The target is an archaeal cysteine methyltransferase: MSANKKQKVKEKVYFFLKKIPKGKVTTYKAIANACNISPRQVGKILSENPYYNVPCHRVVRSDGNVGGFTWEEKQNQKKKITLLKKEGVNIKGKKILNFKQVFLYP

The starting minibinder, our first template: QTLLEKYKKEFEKFDPYLEKDEDGNENIKDKAKTAKAFREFFEGLSDEELLKRRSVLDNDYEDFNGRYAGVAFDEVQKILEER

Computed backbone of the complex, before any changes:
Amino acid sequence: MSANKKQKVKEKVYFFLKKIPKGKVTTYKAIANACNISPRQVGKILSENPYYNVPCHRVVRSDGNVGGFTWEEKQNQKKKITLLKKEGVNIKGKKILNFKQVFLYP
Amino acid sequence: QTLLEKYKKEFEKFDPYLEKDEDGNENIKDKAKTAKAFREFFEGLSDEELLKRRSVLDNDYEDFNGRYAGVAFDEVQKILEER
């Protein structure tokens, strides 16, 4: 994939993710479908995100599990859970309790 | 469904290439060594066997173990492109 095409895909992922407000989440599969890429590609793009205004912590697994999170170049699921809880998402352990009510398609 | 479970179990032998912090987060200790280990394993597989694993690594990322799934995918893809 050319560098220009990779950048356009990244911008598309960030565009859709910016639409997910505080207190809501989306999934890797939902973003992948919207951008016509694989969930693996979404995960990689999110891990490389340099922008604080792109809420990568709001992307979770399709089964309602919070999933992984890259923060300062390392995995930090605890940070993701903290951010989501601050935004009003109800989480028990690693699972979002009201997932169906807080899930949005981008 | 059985392929995802099968490959998740198969890939457990690569867990020693991960380090775990106090909070249970797993990260790759050494990306180059991890890539080499995956490559050595995948080089012994047929194209059909590689394609199945590539598909699972690409599409079931959430469930497969995202910690090293990207490194594993890259190595499968390189081998398939060389063949």
């Amino acid at each position: 994939m050319s560098a220009n095409k990779k950048q356009k895909v990244k911008e598309k992922v960030y565009f859709f993710l910016k639409k997910i407000p505080k207190g809501k989440v989306t999934t890797y599969k939902a973003i992948a479908n919207a951008c016509n890429i694989s969930p693996r590609q979404v995960g990689k793009i999110l891990s490389e995100n340099p922008y604080y205004n792109v809420p990568c912590h709001r992307v979770v697994r399709s089964d309602g599990n919070v999933g992984g999170f890259t923060w300062e170049e390392k995995q930090n699921q605890k940070k993701k859970i903290t951010l989501l809880k601050k935004e009003g998402v109800n989480i028990k352990g690693k699972k979002i309790l009201n997932f169906k009510q807080v899930f949005l398609y981008p | 469904q059985t392929l995802l479970e099968k490959y998740k179990k198969e890939f457990e032998k690569f867990d020693p290439y991960l380090e775990k912090d106090e909070d249970g987060n797993e990260n790759i200790k050494d990306k180059a060594k991890t890539a080499k280990a995956f490559r050595e394993f995948f080089e012994g597989l047929s194209d059909e066997e590689l394609l199945k694993r590539r598909s699972v690594l690409d599409n079931d990322y959430e469930d497969f173990n995202g910690r090293y799934a990207g490194v594993a995918f890259d190595e499968v893809q390189k081998i398939l492109e060389e063949r």

Every structure and effect here is a computed prediction, with no experiment to confirm it.

The first mutant has aspartate in place of both Asn25 and Asn27, on the binder's second strand. Asn25 lies against target Gln75 and Asn76 and hydrogen-bonds to the Gln77 backbone, while Asn27 bonds to the Gln75 backbone. Compared with the template, the mutant shows a loss of predicted affinity. It has no reliable bound position, possibly because aspartate cannot donate hydrogen bonds as asparagine does.

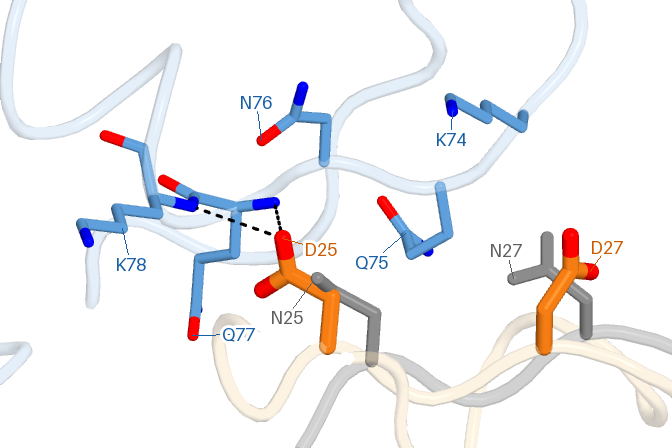
Aspartate in place of binder Asn25 and Asn27 near target Gln75 to Gln77, with old side chains gray, new ones orange and target residues blue. Dashes in these pictures mark polar contacts in a single prediction; the text counts only contacts that most of the models share.

Next come glutamine in place of Asn27, glutamate in place of Asp63 and arginine in place of Phe73. The originals respectively bond to target Gln75, form a salt bridge with target Arg61 and rest against target Arg40. For predicted binding, the combination is detrimental. The docking is uncertain, though a new arginine facing Arg40 could be repelled.

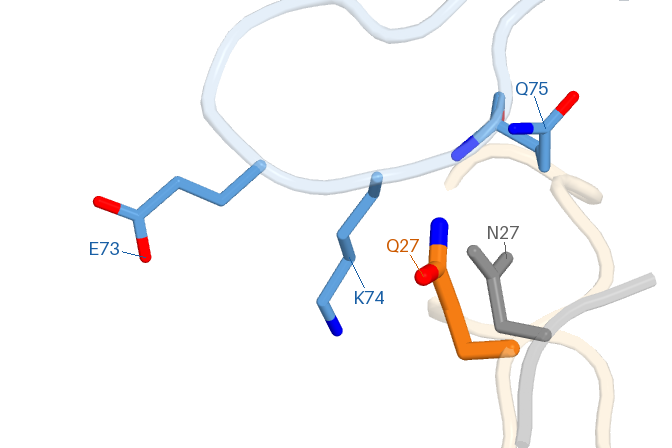
Glutamine in place of binder Asn27, overlaid on the template's pose near target Lys74 and Gln75.

Another mutant puts lysine in place of Asp15, glutamate in place of Asn27 and leucine in place of Lys52. Only Asn27 has a steady partner, target Gln75. Following these substitutions, modelled binding is reduced. No dependable complex emerges, so losing the Asn27 amide is just one candidate cause.

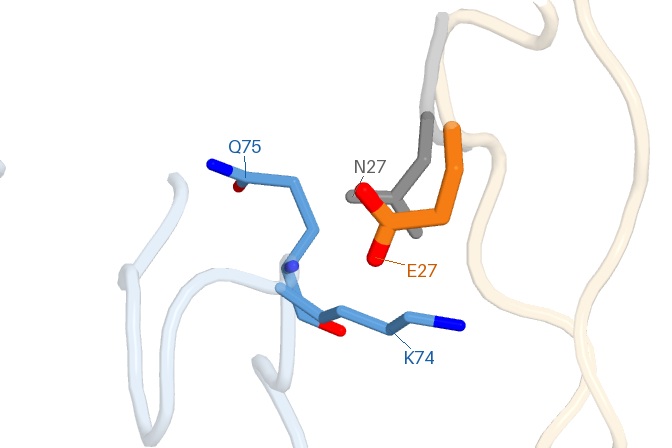
Glutamate in place of binder Asn27, overlaid on the template's pose beside target Lys74 and Gln75.

Now take phenylalanine in place of Asn27, threonine in place of Leu57 and glutamate in place of Asp58. Asn27 meets target Gln75. On helix 3, Leu57 grazes target Arg40, while Asp58 bonds to target Ser38 and holds Arg40 by a salt bridge and a backbone hydrogen bond. This mutant's computed affinity seems lower than the template's. Its placement is unresolved, but glutamate may be too long to keep Asp58's arrangement.

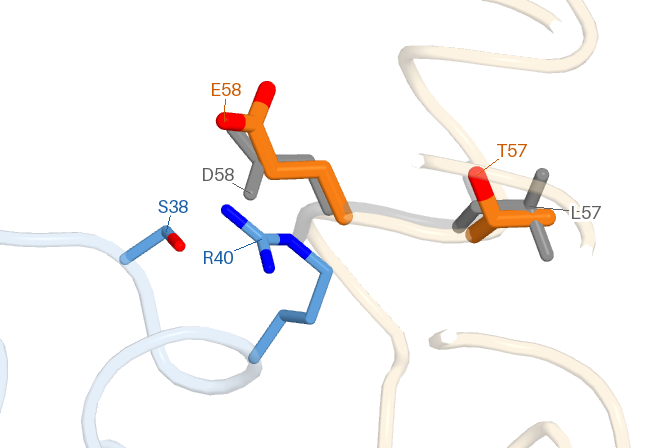
Glutamate in place of binder Asp58 and threonine in place of Leu57, overlaid on the template's pose by target Ser38 and Arg40.

Also on helix 3, tyrosine goes in place of Asn59, which brushes target Lys29, Ser38 and Pro39, and glutamate in place of Asp63, the partner of target Arg61. For this mutant, predicted binding deteriorates. There are no trustworthy contacts to explain why.

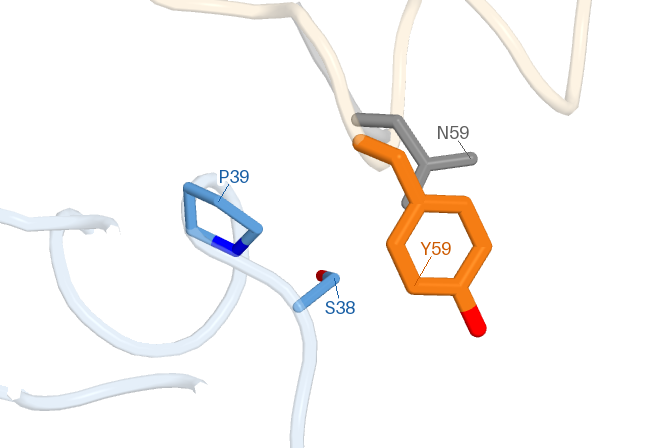
Tyrosine in place of binder Asn59, beside target Ser38 and Pro39.

The next mutant has glutamine in place of the lightly engaged Asn59, aspartate in place of Glu62 and tyrosine in place of Asp63. Glu62 sits against target Tyr28 and hydrogen-bonds with target Lys29, Arg61 and Ser62, while Asp63 pairs with that arginine. Edited this way, the binder is expected to bind less strongly. It finds no clear position. Aspartate may fall short of Glu62's partners, and tyrosine cannot supply Asp63's charge.

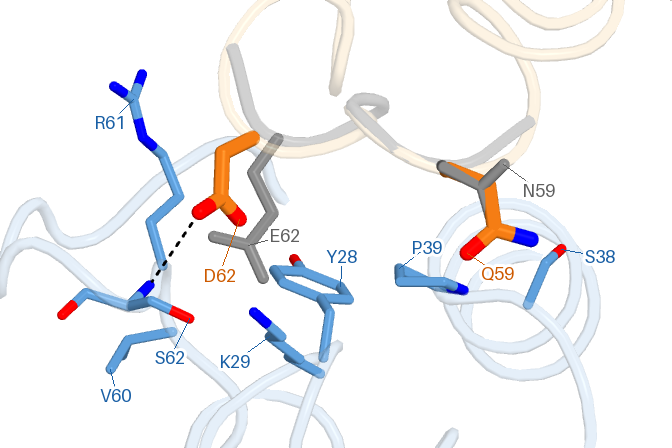
Aspartate in place of binder Glu62 and glutamine in place of Asn59, near target Tyr28, Lys29, Pro39 and Ser62.

Still on the starting sequence, consider glutamate in place of Asp60 and glutamine in place of Gly70, on helices 3 and 4. Neither original touches the target consistently. Against the template, this binder shows a large gain in predicted affinity. Gln70 lies along target Arg40 and hydrogen-bonds to both its backbone and side chain, whereas Glu60 has no steady partner here. That suggests Gln70 contributes by filling space glycine leaves empty, though the substitutions are not tested separately. Both carry forward into the new template.

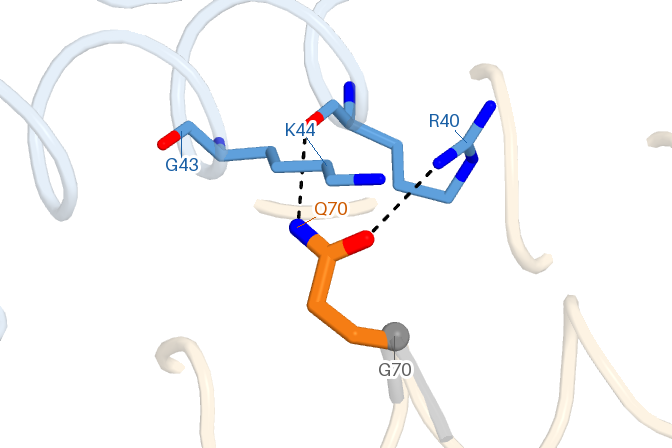
Glutamine in place of binder Gly70, with target Arg40, Gly43 and Lys44.

Onto that go aspartate in place of Ser55 and glutamine in place of both Arg67 and Tyr68. These sites on helices 3 and 4 have no lasting target contacts. For predicted binding, the set is beneficial. Only Gln67 reaches the target, skimming its Gln75, so direct contacts explain little. A more negative binder may suit a site rich in lysine and arginine. All three substitutions join the template.

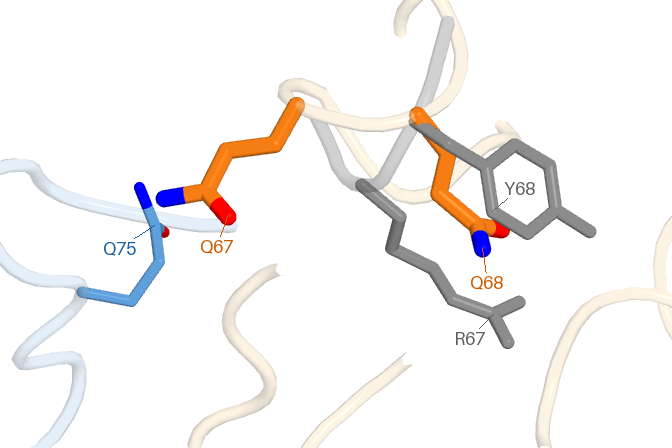
Glutamine in place of binder Arg67 and Tyr68, with target Gln75.

Next is leucine in place of Arg54, which has no regular partner, with asparagine in place of Gln70, which grips target Arg40. After these substitutions, computed binding is reduced. Asn70 still bonds to the arginine's side chain but loses the backbone bond and the packing, and binder Tyr61 loses its contact with target Tyr28. The shorter amide probably lacks the reach.

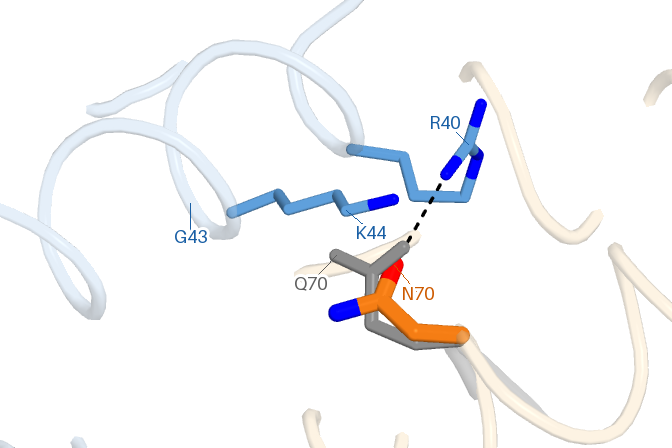
Asparagine in place of binder Gln70, with target Arg40, Gly43 and Lys44.

Another mutant has isoleucine in place of Asn25, serine in place of Asn27 and tyrosine in place of Phe73. The asparagines bond to the target backbone at Gln77 and Gln75, and Phe73 leans on target Arg40. Its predicted affinity appears lower than the template's. Ile25 rests on Gln77 and Ser27 hardly reaches Gln75, with both hydrogen bonds gone. Tyr73 stays against Arg40, but binder Asp63 loses its salt bridge to target Arg61. The missing polar contacts are a plausible cause.

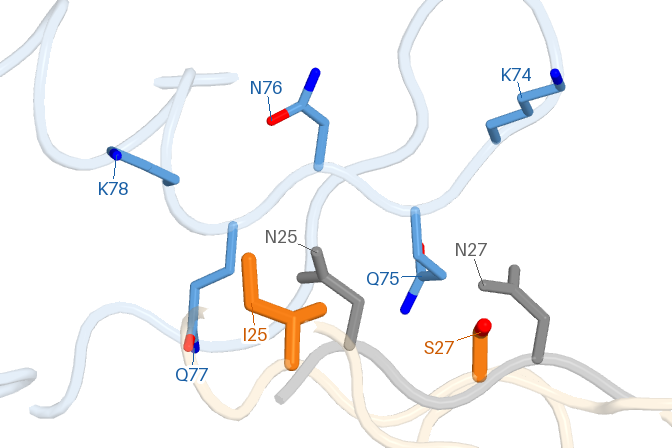
Isoleucine in place of binder Asn25 and serine in place of Asn27, along target Gln75 to Gln77.

Back on helix 3, we have glutamine in place of Leu57, isoleucine in place of Asn59 and valine in place of Glu62. The first two originals only graze the target, while Glu62 bonds to target Lys29, Arg61 and Ser62. For this mutant, modelled binding deteriorates sharply. Gln57 and Ile59 remain peripheral. Val62 still touches target Tyr28 and keeps the backbone bond to Arg61, but the bonds to Lys29 and Ser62 disappear, and binder Tyr61 comes off Tyr28. Losing the carboxylate likely matters most.

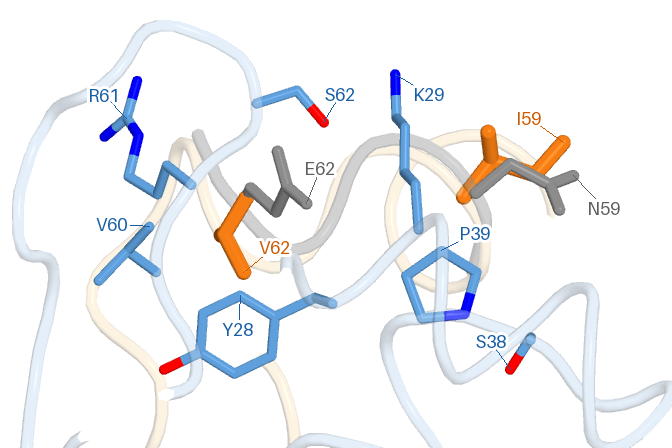
Valine in place of binder Glu62 and isoleucine in place of Asn59, near target Tyr28, Lys29, Arg61 and Ser62.

Now try aspartate in place of Glu60, phenylalanine in place of Tyr61 and tyrosine in place of Phe73. In the current template, Glu60 forms a salt bridge with target Lys29. Tyr61 nestles among target Tyr28, Pro39, Arg40 and Gly43, and Phe73 flanks Arg40. With these changes, the binder is predicted to bind less strongly. Asp60 loses the bridge, Phe61 retains only Pro39 and Arg40, and Tyr73 keeps its contact. Glutamate's length and the hydroxyl of Tyr61 may both help the fit.

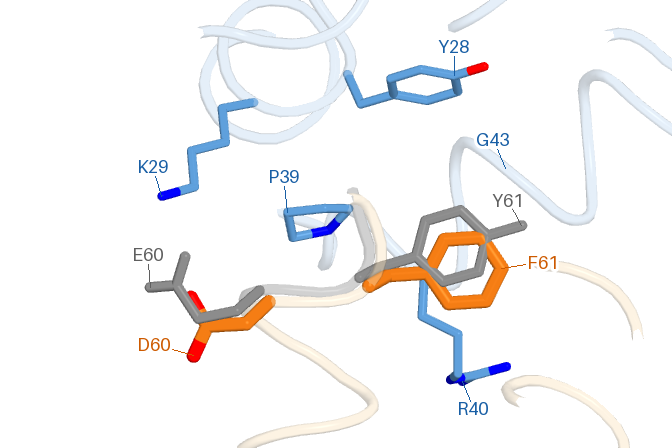
Phenylalanine in place of binder Tyr61 and aspartate in place of Glu60, with target Tyr28, Lys29, Pro39 and Arg40.

The following mutant combines serine in place of Asn27, tryptophan in place of Tyr61 and aspartate in place of Gln70. On the target, the originals engage Gln75, the patch around Pro39, and Arg40, respectively. Relative to the template, it shows a large loss of computed affinity. Trp61 keeps tyrosine's partners, but Ser27 has no steady contact and Asp70 scarcely meets Arg40. A complementary charge at position 70 apparently does not replace glutamine's reach, although the other substitutions may share the blame.

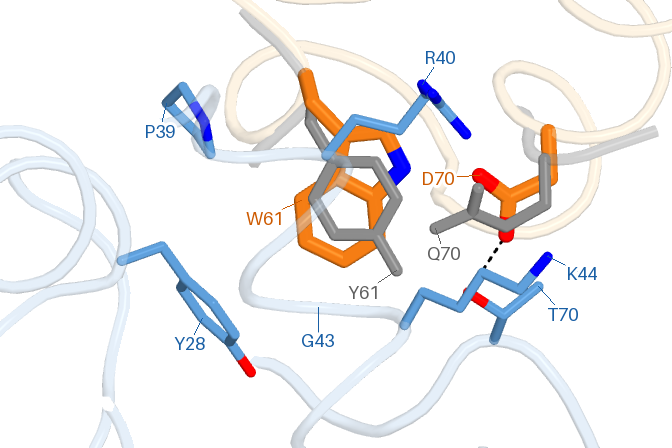
Tryptophan in place of binder Tyr61 and aspartate in place of Gln70, with target Tyr28, Pro39, Arg40 and Gly43.

Then comes leucine in place of both Asp23 and Tyr61, plus lysine in place of Phe73. Asp23, in a loop, brushes target Lys78, and both rings press against target Arg40. For predicted binding, this is highly detrimental. The complex is too uncertain to read, but removing both rings and putting a positive charge near Arg40 could well be costly.

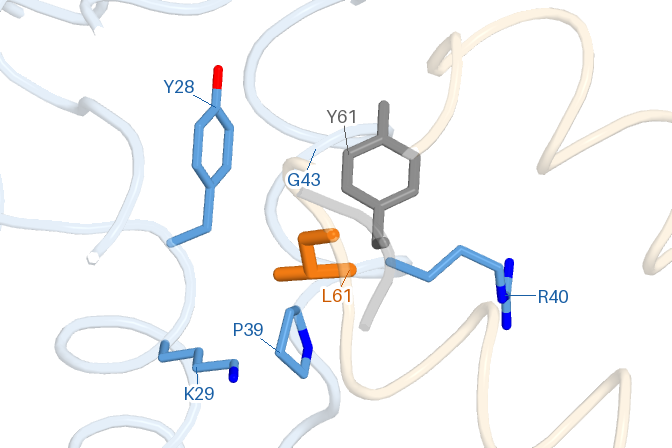
Leucine in place of binder Tyr61, overlaid on the template's pose among target Tyr28, Pro39 and Arg40.

Another pairing is glutamine in place of Glu26, which skims target Gln75, and methionine in place of Glu62, which bonds to target Lys29, Arg61 and Ser62. Following these substitutions, modelled binding is greatly reduced. Gln26 still skims Gln75. Met62 fits against target Tyr28, Lys29, Pro39 and Arg61 without hydrogen bonds, and binder Tyr61 loses Tyr28 and Pro39. As with valine, nonpolar contact seems a poor substitute for glutamate's bonds.

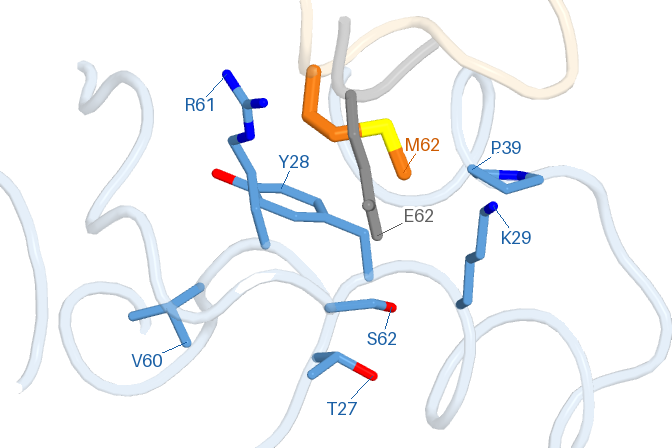
Methionine in place of binder Glu62, among target Tyr28, Lys29, Arg61 and Ser62.

Next, glutamate goes in place of Asp23 and proline in place of Leu57. The originals make only glancing contact with target Lys78 and Arg40, respectively. The mutant's predicted affinity looks far lower than the template's. No convincing bound arrangement appears. Proline lacks a backbone NH and may distort helix 3 right beside binder Asp58.

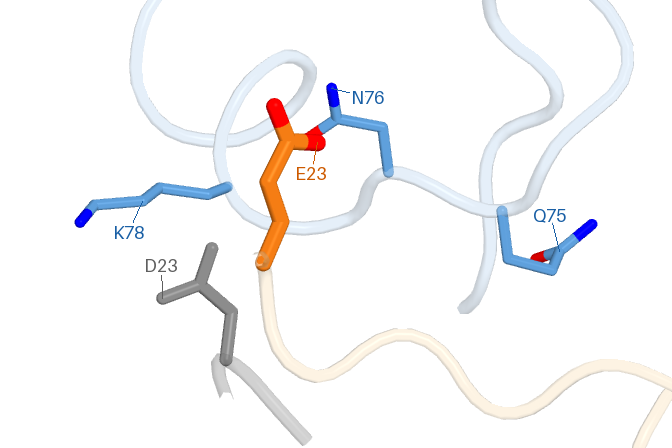
Glutamate in place of binder Asp23, overlaid on the template's pose near target Gln75, Asn76 and Lys78.

Consider aspartate in place of Glu60 and lysine in place of Gln70, the respective partners of target Lys29 and Arg40. For this mutant, computed binding deteriorates severely. Its position on the target is unclear, but Lys70 could repel Arg40, and the shorter acid may struggle to reach Lys29.

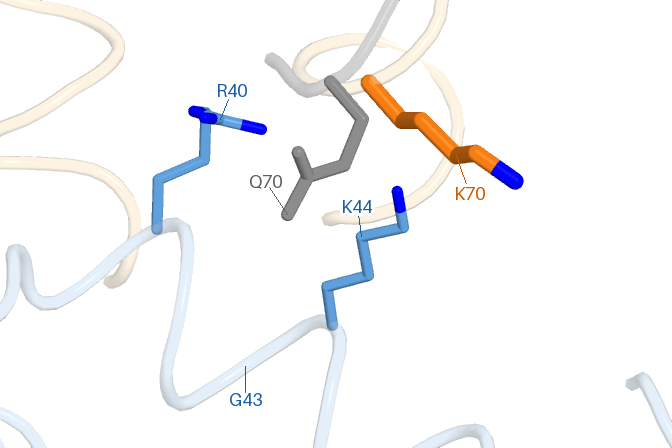
Lysine in place of binder Gln70, with target Arg40, Gly43 and Lys44.

Another mutant carries glutamine in place of Asp23 and methionine in place of both Asn27 and Glu60. Asp23 grazes target Lys78, Asn27 bonds to target Gln75, and Glu60 pairs with target Lys29. So edited, the binder is expected to bind much less strongly. It cannot be placed reliably, perhaps because the methionines give up both a hydrogen bond and a salt bridge.

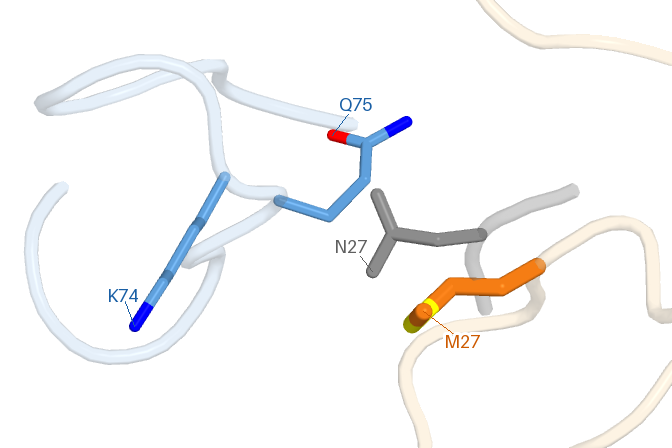
Methionine in place of binder Asn27, beside target Lys74 and Gln75.

The best design overall carries Asp55, Glu60, Gln67, Gln68 and Gln70. Its interface is modelled with confidence, and it is predicted to bind far better than the starting binder.

Its sequence: QTLLEKYKKEFEKFDPYLEKDEDGNENIKDKAKTAKAFREFFEGLSDEELLKRRDVLDNEYEDFNGQQAQVAFDEVQKILEER

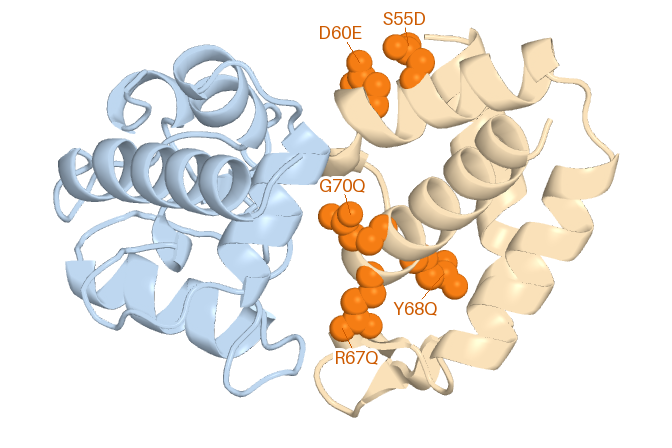
The final complex, with the target pale blue, the binder pale orange and side chains that differ from the start as orange spheres.

The predictions favor a binder that surrounds target Arg40: aspartate at binder position 58 for the salt bridge, tyrosine at 61 and phenylalanine at 73 for packing, and glutamine at 70, long enough to bond with both the arginine's backbone and its side chain. They also favor an acidic helix 3, where Glu62 hydrogen-bonds to target Lys29 and Ser62, Glu60 pairs with target Lys29, and Asp63 pairs with target Arg61. On the binder's strand, Asn25 and Asn27 supply amides for the target backbone at Gln77 and Gln75.

The models disfavor nonpolar residues at binder position 62, positive charges facing target Arg40, shorter side chains at 70, proline at 57, replacing the strand asparagines, and altering the length of these interface acids. Every mutant combines substitutions, so each preference at a single position is an inference.